Mutating a nanobody against a HEPN domain

The target is a HEPN domain from Gammaproteobacteria: MKDLLGDDVQQNDEVEAYLAEMDADTLSARARNLSYVMSIAPDAGFAMPHESFLVFTEARDAFVSGLYVATLMLAQAFIEHRLQILMDELGEHSVAKKGISAILKRLLVLRPQHAFILNRVDQMRAFRNPFTHLKPFDHPYTIGQLSLAKRVDPREILFRNARESLSIMYTVAVIEWHR

The starting binder is a 126-residue nanobody: QVQLVESGGGLVQAGDSLRLSCAASGRTLSLGAMAWFRQAPGKEREFVAAIKLNSGSTYYADSVRGRFTISKDNAKNTVNLRMNSLKSEDTAIYYCAALSLLNAFAFFLDYAYSYWGQGTQVTVSS

Computed backbone of the complex, before any changes:
């Protein structure tokens, strides 16, 4: 142990100092994001499987931390968990196994009163797909093509869509789907 | 970072009342809810009651509604469970638990709780 040389102790202190600077640099943005989360969180409780709880809370914590790609992917994963469980609750076990596109098509038939949120889920799934399944550069939902079409900075598009995906995730969690 | 200490358990007769207390210390500003869970021998741990620390809203399992009251004490970091009309089926180890502010929506899910007391035994003899 080289305490007099300070190699291990000095390097550990440098890592902690670097992290402290990152924390300070990101505090304002993280506080803004946390305030949004608190504003959309319902007062009511809602149940979910343990795996769905972990995905839900990591989607939220990723958003607070400014990890917007992670937010999109994890929010979509939770939404798919909830809707797959719903299909099984409705006795649609075959559809539950066919993936989110089939689930959304079936739910639009079974619950047309919820078409607004279901279409928003599908729109956010399409936005998320290039981050999961690599697309050609000119695919219209890549972040570069969206930035060109909307004349908005790619980072701002990502922030807006992550924020929206989190809002959708909270909405899907609390809807009374059985009515 | 948060320590929870239960007190007030014991042996009582059916029909009696008992008050449990839970004192929270440490970094408590991040807490959103405190709750009581219980576990009888051979059974899974079950939700009993919760209180959201900011709003004061209270929630109860159906098996205890109308008989048990959860409240936040004048100590601000102390939560009490007043248990009236006790029955033999209320016999269990009672655990105090605390839930982070952001996870308050999950107040009835035991796996959502990050902080747990060591438990206090309540025994109701018939």
């Amino acid at each position: 142990m080289k305490d007099l040389l300070g190699d291990d102790v000095q390097q550990n202190d440098e890592v902690e100092a670097y992290l402290a600077e990152m924390d300070a640099d990101t505090l304002s943005a993280r506080a803004r994001n946390l305030s949004y989360v608190m504003s959309i969180a319902p007062d009511a409780g809602f149940a979910m499987p343990h795996e769905s709880f972990l995905v839900f809370t990591e989607a939220r914590d990723a958003f607070v931390s400014g990890l917007y790609v992670a937010t999109l992917m994890l929010a979509q994963a939770f939404i798919e968990h909830r809707l797959q469980i719903l299909m099984d609750e409705l006795g649609e076990h075959s559809v539950a196994k066919k993936g989110i596109s089939a689930i959304l098509k079936r739910l639009l038939v079974l619950r047309p009163q919820h078409a607004f949120i279901l279409n928003r889920v599908d729109q956010m799934r399409a936005f998320r797909n290039p981050f999961t399944h690599l697309k050609p550069f000119d695919h219209p939902y890549t972040i570069g093509q969206l930035s060109l079409a909307k004349r908005v900075d790619p980072r701002e598009i990502l922030f807006r869509n992550a924020r929206e995906s989190l809002s959708i995730m909270y909405t899907v969690a609390v809807i009374e789907w059985h009515r | 970072q948060v320590q929870l200490v239960e007190s007030g358990g014991g042996l009582v007769q059916a029909g009696d009342s008992l008050r449990l207390s839970c004192a929270a210390s440490g970094r408590t500003l991040s807490l959103g809810a405190m709750a009581w869970f219980r576990q009888a021998p051979g059974k899974e741990r079950e939700f009993v009651a919760a209180i959201k620390l900011n709003s004061g809203s209270t929630y109860y399992a159906d098996s205890v509604r109308g008989r048990f009251t959860i409240s936040k004490d004048n100590a601000k970091n102390t939560v009490n469970l007043r248990m009236n009309s006790l029955k033999s089926e209320d016999t269990a180890i009672y655990y105090c638990a605390a839930l982070s502010l952001l996870n308050a929506f999950a107040f009835f899910l035991d796996y959502a709780y990050s902080y747990w007391g060591q438990g206090t035994q309540v025994t109701v003899s018939s």

The site is a target loop running from Pro42 to Pro49, plus neighboring helices that present His50, Phe53, Phe56 and Arg60. The nanobody covers it mainly with CDR3, while CDR2 reaches target Asp43. Numbering is sequential along each chain. All structures and outcomes here come from computer prediction, with no assay behind them. Each round is compared with the baseline, the best design up to that point.

In round 1, F105P with F108G appears detrimental to predicted binding. In the baseline, binder Phe105 rests against target Phe46, Phe53 and Phe56 and pairs its backbone with Phe46, while binder Phe108 covers target Gly45 to Ala47. The mutant cannot be placed reliably. Losing both rings probably removes too much hydrophobic surface, and proline also restricts the backbone. The baseline stays.

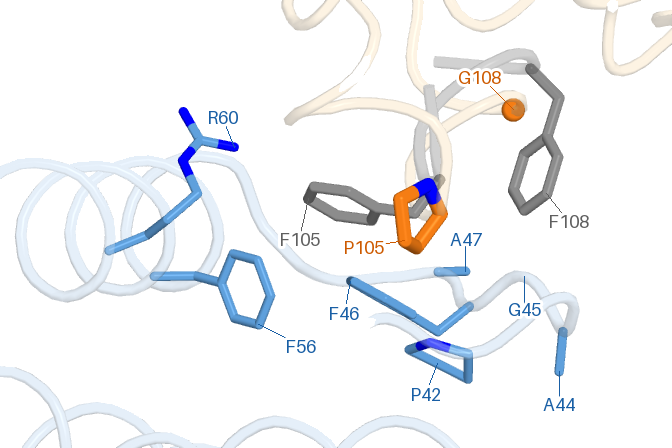
F105P and F108G near target Gly45, Phe46 and Phe56, with old side chains in gray, new ones in orange and target residues in blue. Dashes in these pictures mark polar contacts in a single prediction; the text counts only contacts that most of the models share.

Round 2 tries Y59Q and F107Y, and what they do to predicted binding is leave it about as is. Binder Tyr59 only grazes target Asp43, and glutamine finds no lasting partner. Binder Tyr107 lies on target Gly45 just as phenylalanine does. Little changes at the interface, and neither mutation is kept.

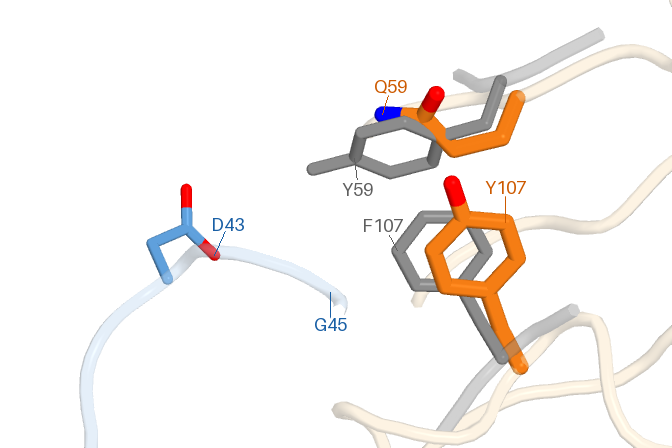
F107Y and Y59Q with target Asp43 and Gly45.

Round 3 combines L102V, F105M, A106F and Y111F, and the modelled hold on the target is firmer. Binder Ala106 reaches only target Phe53, whereas Phe106 also meets Met48 and Phe56. Flexible Met105 gives up target Phe46 and Phe53, keeps Phe56, reaches Pro42, Ala44 and Tyr170, and pairs its backbone with Gly45.

Binder Val102 loses target Leu34 but retains Arg60, Phe111 drops the hydrogen bond to target Met48's backbone, and the unchanged Leu101 picks up target Met38. Better filling of the hydrophobic patch is a plausible explanation, though no single mutation can take credit. All four enter the baseline.

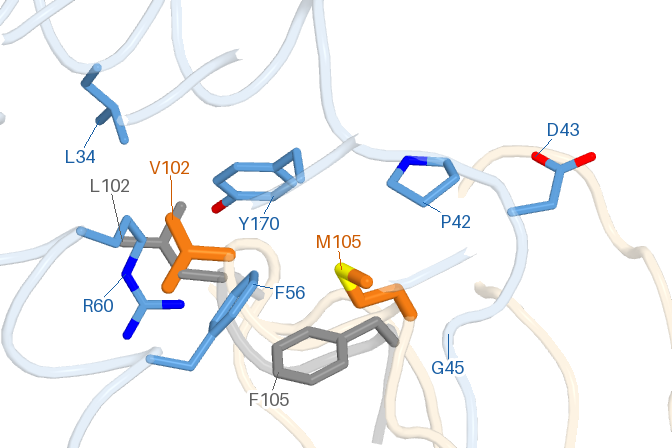
F105M and L102V among target Leu34, Pro42, Phe56, Arg60 and Tyr170.

Summary for round 4, K52S with L109I: a large predicted setback. Binder Lys52 hydrogen-bonds to target Asp43's backbone, and Leu109 brushes target Ala47, Met48 and Phe53. The mutant has no dependable modelled position. Serine may be too short to reach the loop, but isoleucine's branching could also matter. Both are dropped.

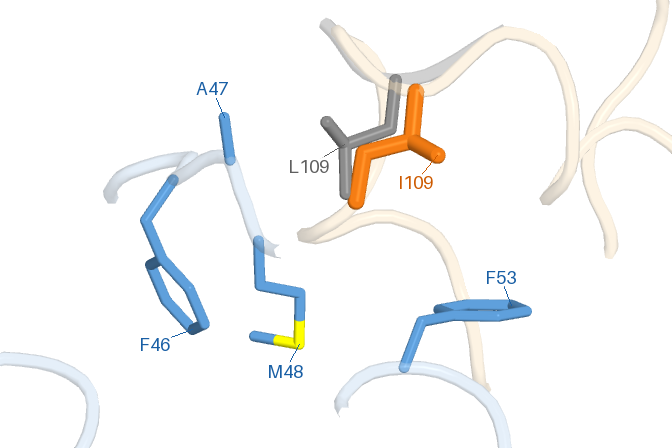
L109I beside target Ala47, Met48 and Phe53.

In round 5, K52Y with L109Q appears beneficial to predicted binding. Binder Tyr52 trades lysine's bond for hydrogen bonds to the backbone of target Pro42 and Ala44, and leans on Asp43. Gln109 turns leucine's glancing contact into packing on target Ala47 and a hydrogen bond to Met48's backbone. Both seem suited to a loop with exposed peptide groups, and both join the baseline. In its model, binder Met105 pairs with target Phe46.

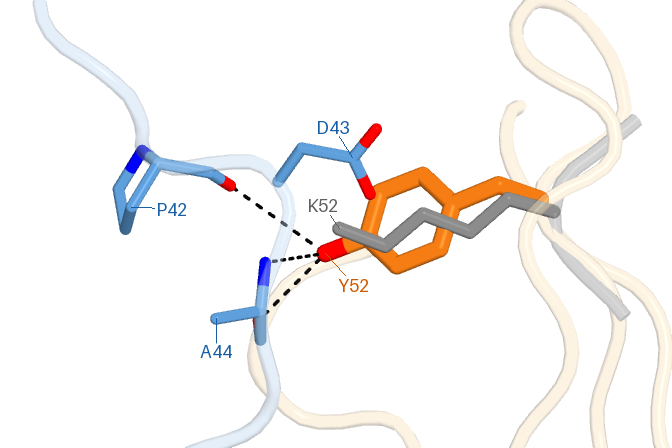
K52Y against target Pro42, Asp43 and Ala44.

Round 6 makes S55E and F111L, which are predicted to weaken binding greatly. Binder Ser55 hydrogen-bonds to target Asp43; glutamate loses that contact, plausibly through charge repulsion, and binder Tyr52 also lets go of the loop. Leu111 keeps target His50 and Phe53 and adds Leu54, so the visible damage is in CDR2. The baseline stands.

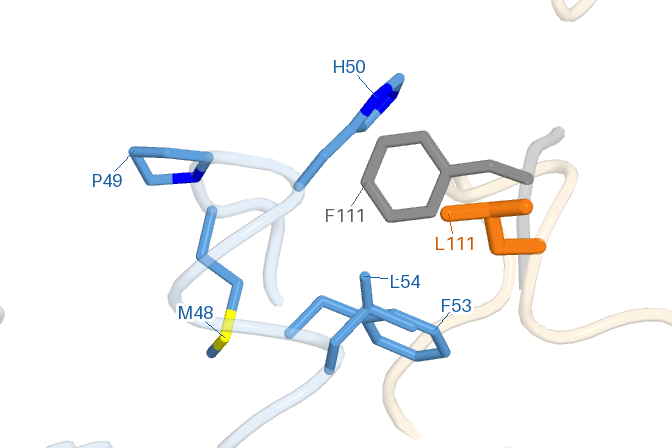
F111L near target His50, Phe53 and Leu54.

Round 7 restores two starting residues with Y52K and F111Y, and the computed hold is looser than the baseline's. Binder Lys52 forms a salt bridge with target Asp43 and bonds to its backbone, while Tyr111 regains target Met48's backbone. However, the tyrosine bonds to target Pro42 and Ala44 disappear, and binder Ser55 and Ser57 release Asp43. The salt bridge may be a poor trade for that network. Neither reversion stays.

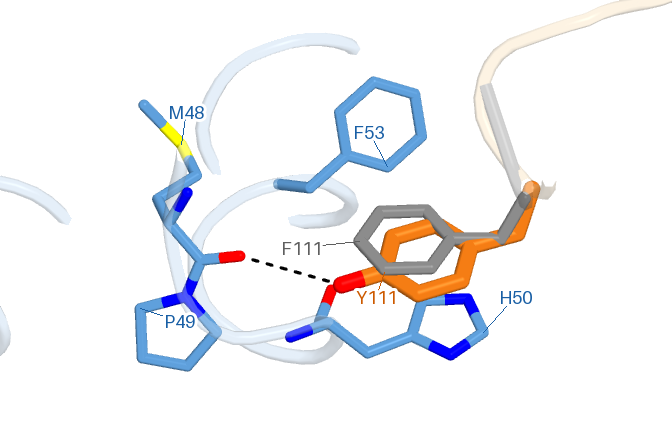
F111Y alongside target Met48, His50 and Phe53.

Summary for round 8, L101I with F107W: a predicted setback. Binder Ile101 still meets target Met38, and Trp107 still covers Gly45, so the larger ring gains no partner. Elsewhere, binder Phe106 gains target Phe46, but Tyr52 loses its bonds to the target backbone and Phe108 leaves Gly45. The extra bulk may disturb the fit around the loop. Both are discarded.

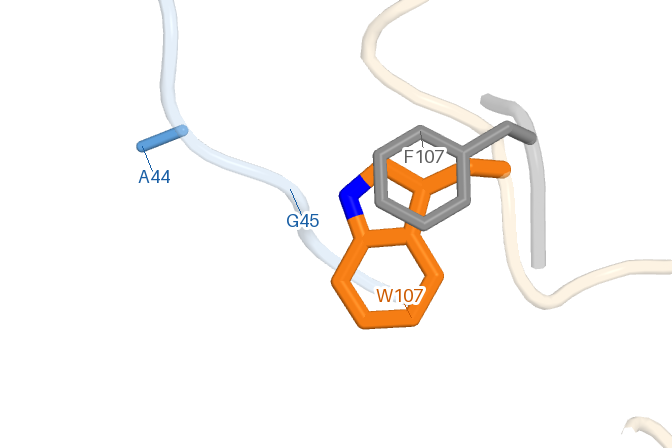
F107W next to target Ala44 and Gly45.

In round 9, Y52W with N103Q appears detrimental to modelled binding. Binder Trp52 packs against and hydrogen-bonds to target Asp43, but lacks tyrosine's links to Pro42 and Ala44, and binder Tyr59 loses its bond to Asp43's backbone. Binder Asn103 hydrogen-bonds to target Arg60, whereas the longer glutamine merely skims Arg60 and Phe53. Exact placement of the polar groups seems to matter. The baseline is unchanged.

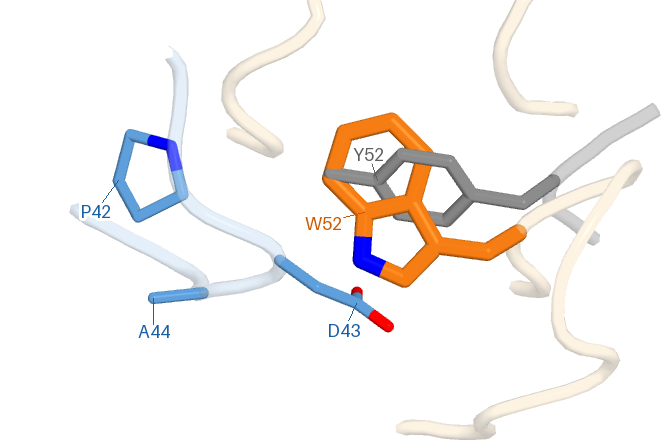
Y52W with target Pro42, Asp43 and Ala44.

Round 10 introduces M105F and F106L, and their expected effect is to weaken binding. Binder Phe105 reproduces methionine's contacts with target Pro42, Phe46, Phe56 and Tyr170. Leu106 keeps target Met48 and Phe53 but misses Phe56, and binder Tyr52 detaches from the loop. Leucine may underfill the patch, though the mutations are not tested separately. Neither carries forward.

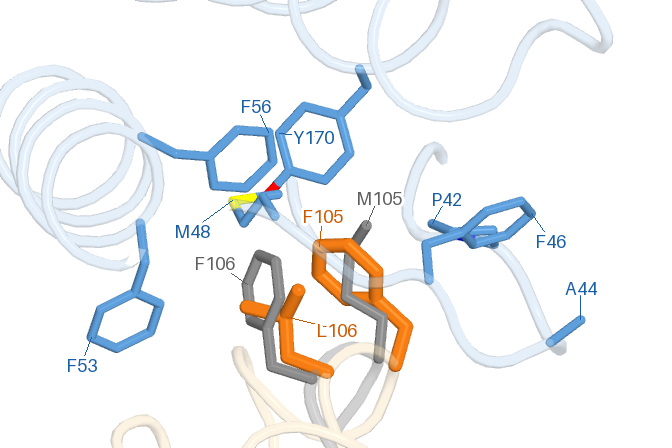
M105F and F106L among target Phe46, Met48, Phe53, Phe56 and Tyr170.

With F106A and F111D in round 11, the predicted hold is far looser than the baseline's. Both binder rings normally contact target Phe53, with Phe106 also on Met48 and Phe56 and Phe111 on His50. Without them, no convincing complex emerges. The starting design manages with Ala106, so the likely trouble is losing both rings or putting a charge against an aromatic surface. Both are rejected.

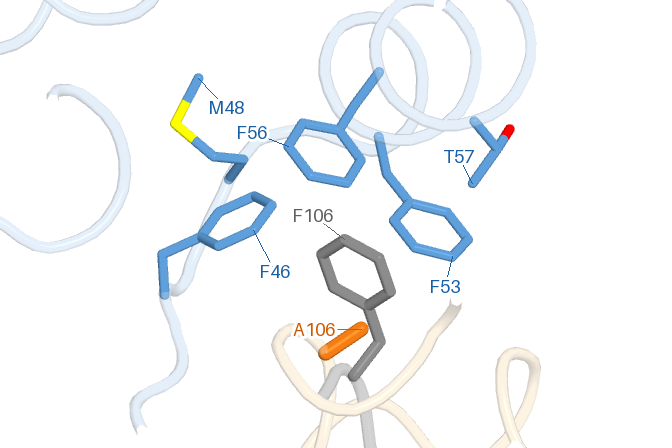
F106A facing target Met48, Phe53 and Phe56.

Summary for round 12, S55I with N103D: a predicted setback. Binder Asp103 replaces asparagine's hydrogen bond to target Arg60 with a salt bridge, which sounds attractive. But Ile55 cannot hydrogen-bond to target Asp43 as serine does, binder Ser57 also releases Asp43, and Tyr52 loses its bond to target Pro42. Those losses may outweigh any benefit from the charge pair. The baseline stays.

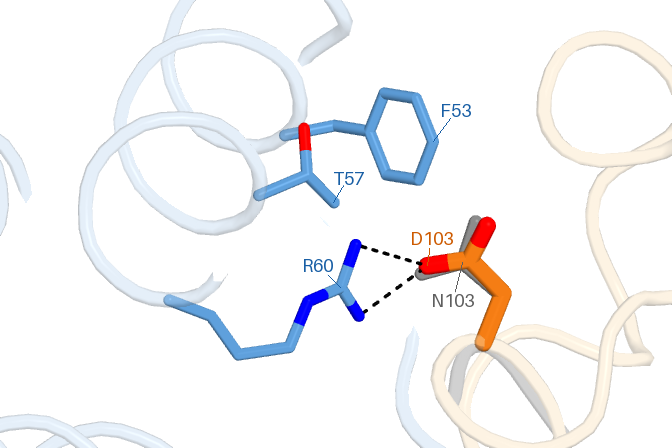
N103D near target Phe53, Thr57 and Arg60.

In round 13, F108W with S114D appears beneficial to computed binding. Binder Phe108 rests on target Gly45; tryptophan extends to Phe46 and adds a hydrogen bond to Gly45's backbone, as its ring NH allows. Neither serine nor aspartate at binder position 114 contacts the target consistently. Trp108 is the likelier contributor, although an indirect effect of Asp114 remains possible. Both enter the baseline.

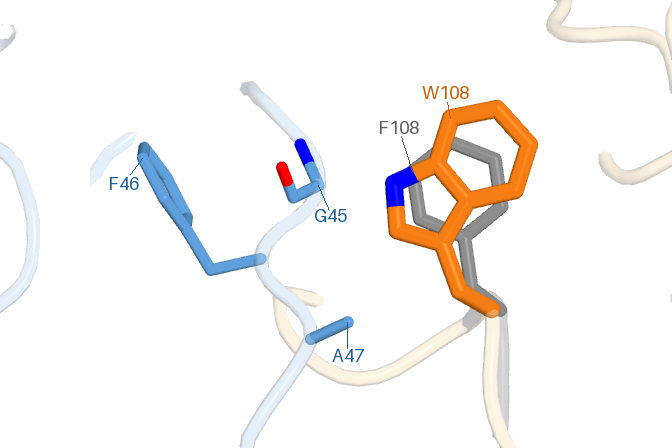
F108W over target Gly45, Phe46 and Ala47.

Round 14 applies W108F and Q109N, and what they do to predicted binding is weaken it. Binder Phe108 covers target Gly45 to Ala47 but loses the hydrogen bond to Gly45. Asn109 retains target Ala47 and Met48 and even adds a bond to Phe46's backbone. The result fits a useful role for tryptophan without proving it. Neither is adopted.

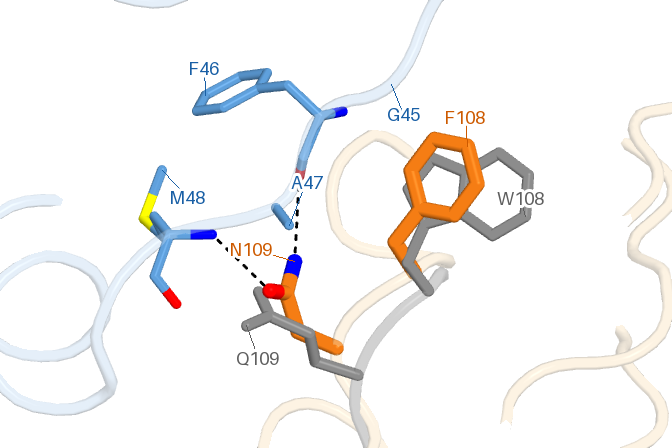
W108F and Q109N along target Gly45 to Met48.

Judged against the baseline, round 15's S57V and F111Y variant has a much looser predicted hold. Binder Val57 lacks the hydroxyl that bonds serine to target Asp43, and binder Ser55 and Tyr52 lose their hydrogen bonds to the loop too. Tyr111 again adds a bond to target Met48's backbone. CDR2 also loses bonds in round 7, which shares F111Y, so valine cannot be blamed alone. Both are dropped.

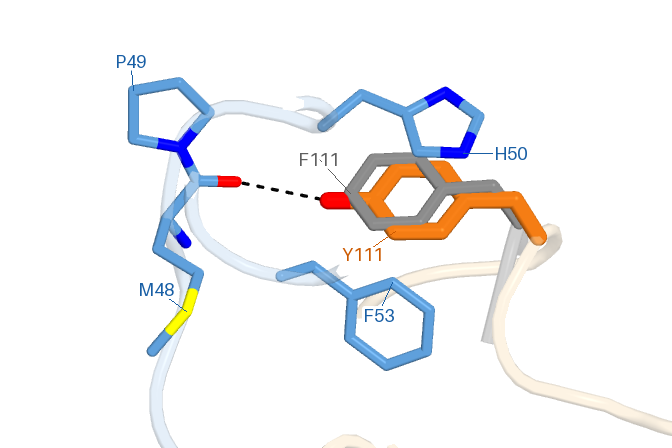
F111Y with target Met48, Pro49, His50 and Phe53.

Summary for round 16, F106L with Q109N: a large predicted setback. Binder Leu106 keeps target Phe53 and gains Phe46, but loses Met48 and Phe56. Asn109 moves onto target Phe53, abandoning Ala47 and the bond to Met48, and binder Tyr52 loses its bond to target Pro42. Shortening both side chains seems to leave Met48 poorly engaged. The baseline stands.

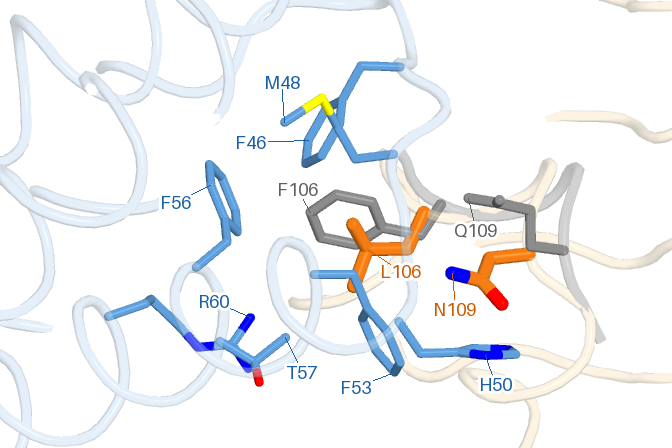
F106L and Q109N among target Phe46, Met48, Phe53 and Phe56.

The best design overall comes from round 13 and carries K52Y, L102V, F105M, A106F, F108W, L109Q, Y111F and S114D. It is predicted to bind far better than the start, with moderate confidence in the modelled interface.

Its sequence is: QVQLVESGGGLVQAGDSLRLSCAASGRTLSLGAMAWFRQAPGKEREFVAAIYLNSGSTYYADSVRGRFTISKDNAKNTVNLRMNSLKSEDTAIYYCAALSLVNAMFFWQDFAYDYWGQGTQVTVSS

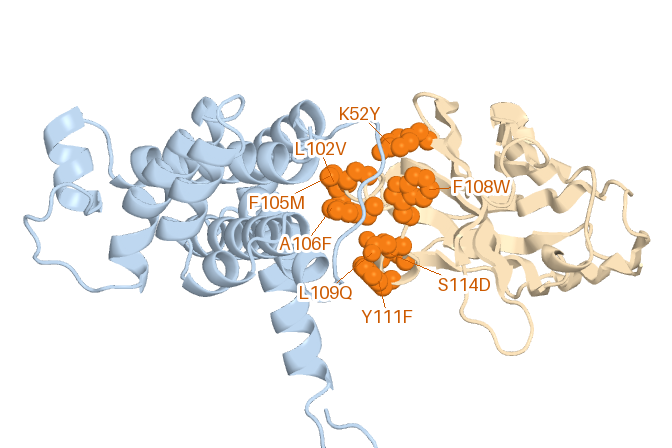
The final complex, with the target in pale blue, the binder in pale orange and side chains that differ from the start as orange spheres.

So what does this target want? Bearing in mind that every round changes several residues, the predictions favor hydrophobic coverage of target Phe46, Met48, Phe53 and Phe56, supplied by binder Met105 and aromatic rings at 106 and 111. They also favor side chains that both pack against the target loop and hydrogen-bond to its backbone: binder Tyr52 at Pro42 and Ala44, Trp108 at Gly45, and Gln109 at Met48. Target Asp43 is best served by small hydroxyl side chains at binder 55 and 57, and target Arg60 by binder Asn103 and the backbone of Val102.

The predictions argue against stripping large side chains from binder 105, 106, 108 and 111, placing acidic residues at 55 or 111, or making 55 or 57 hydrophobic. Above all, watch the CDR2 hydrogen bonds around target Asp43, since variants that lose them repeatedly fare worse in the models, even when they gain a salt bridge.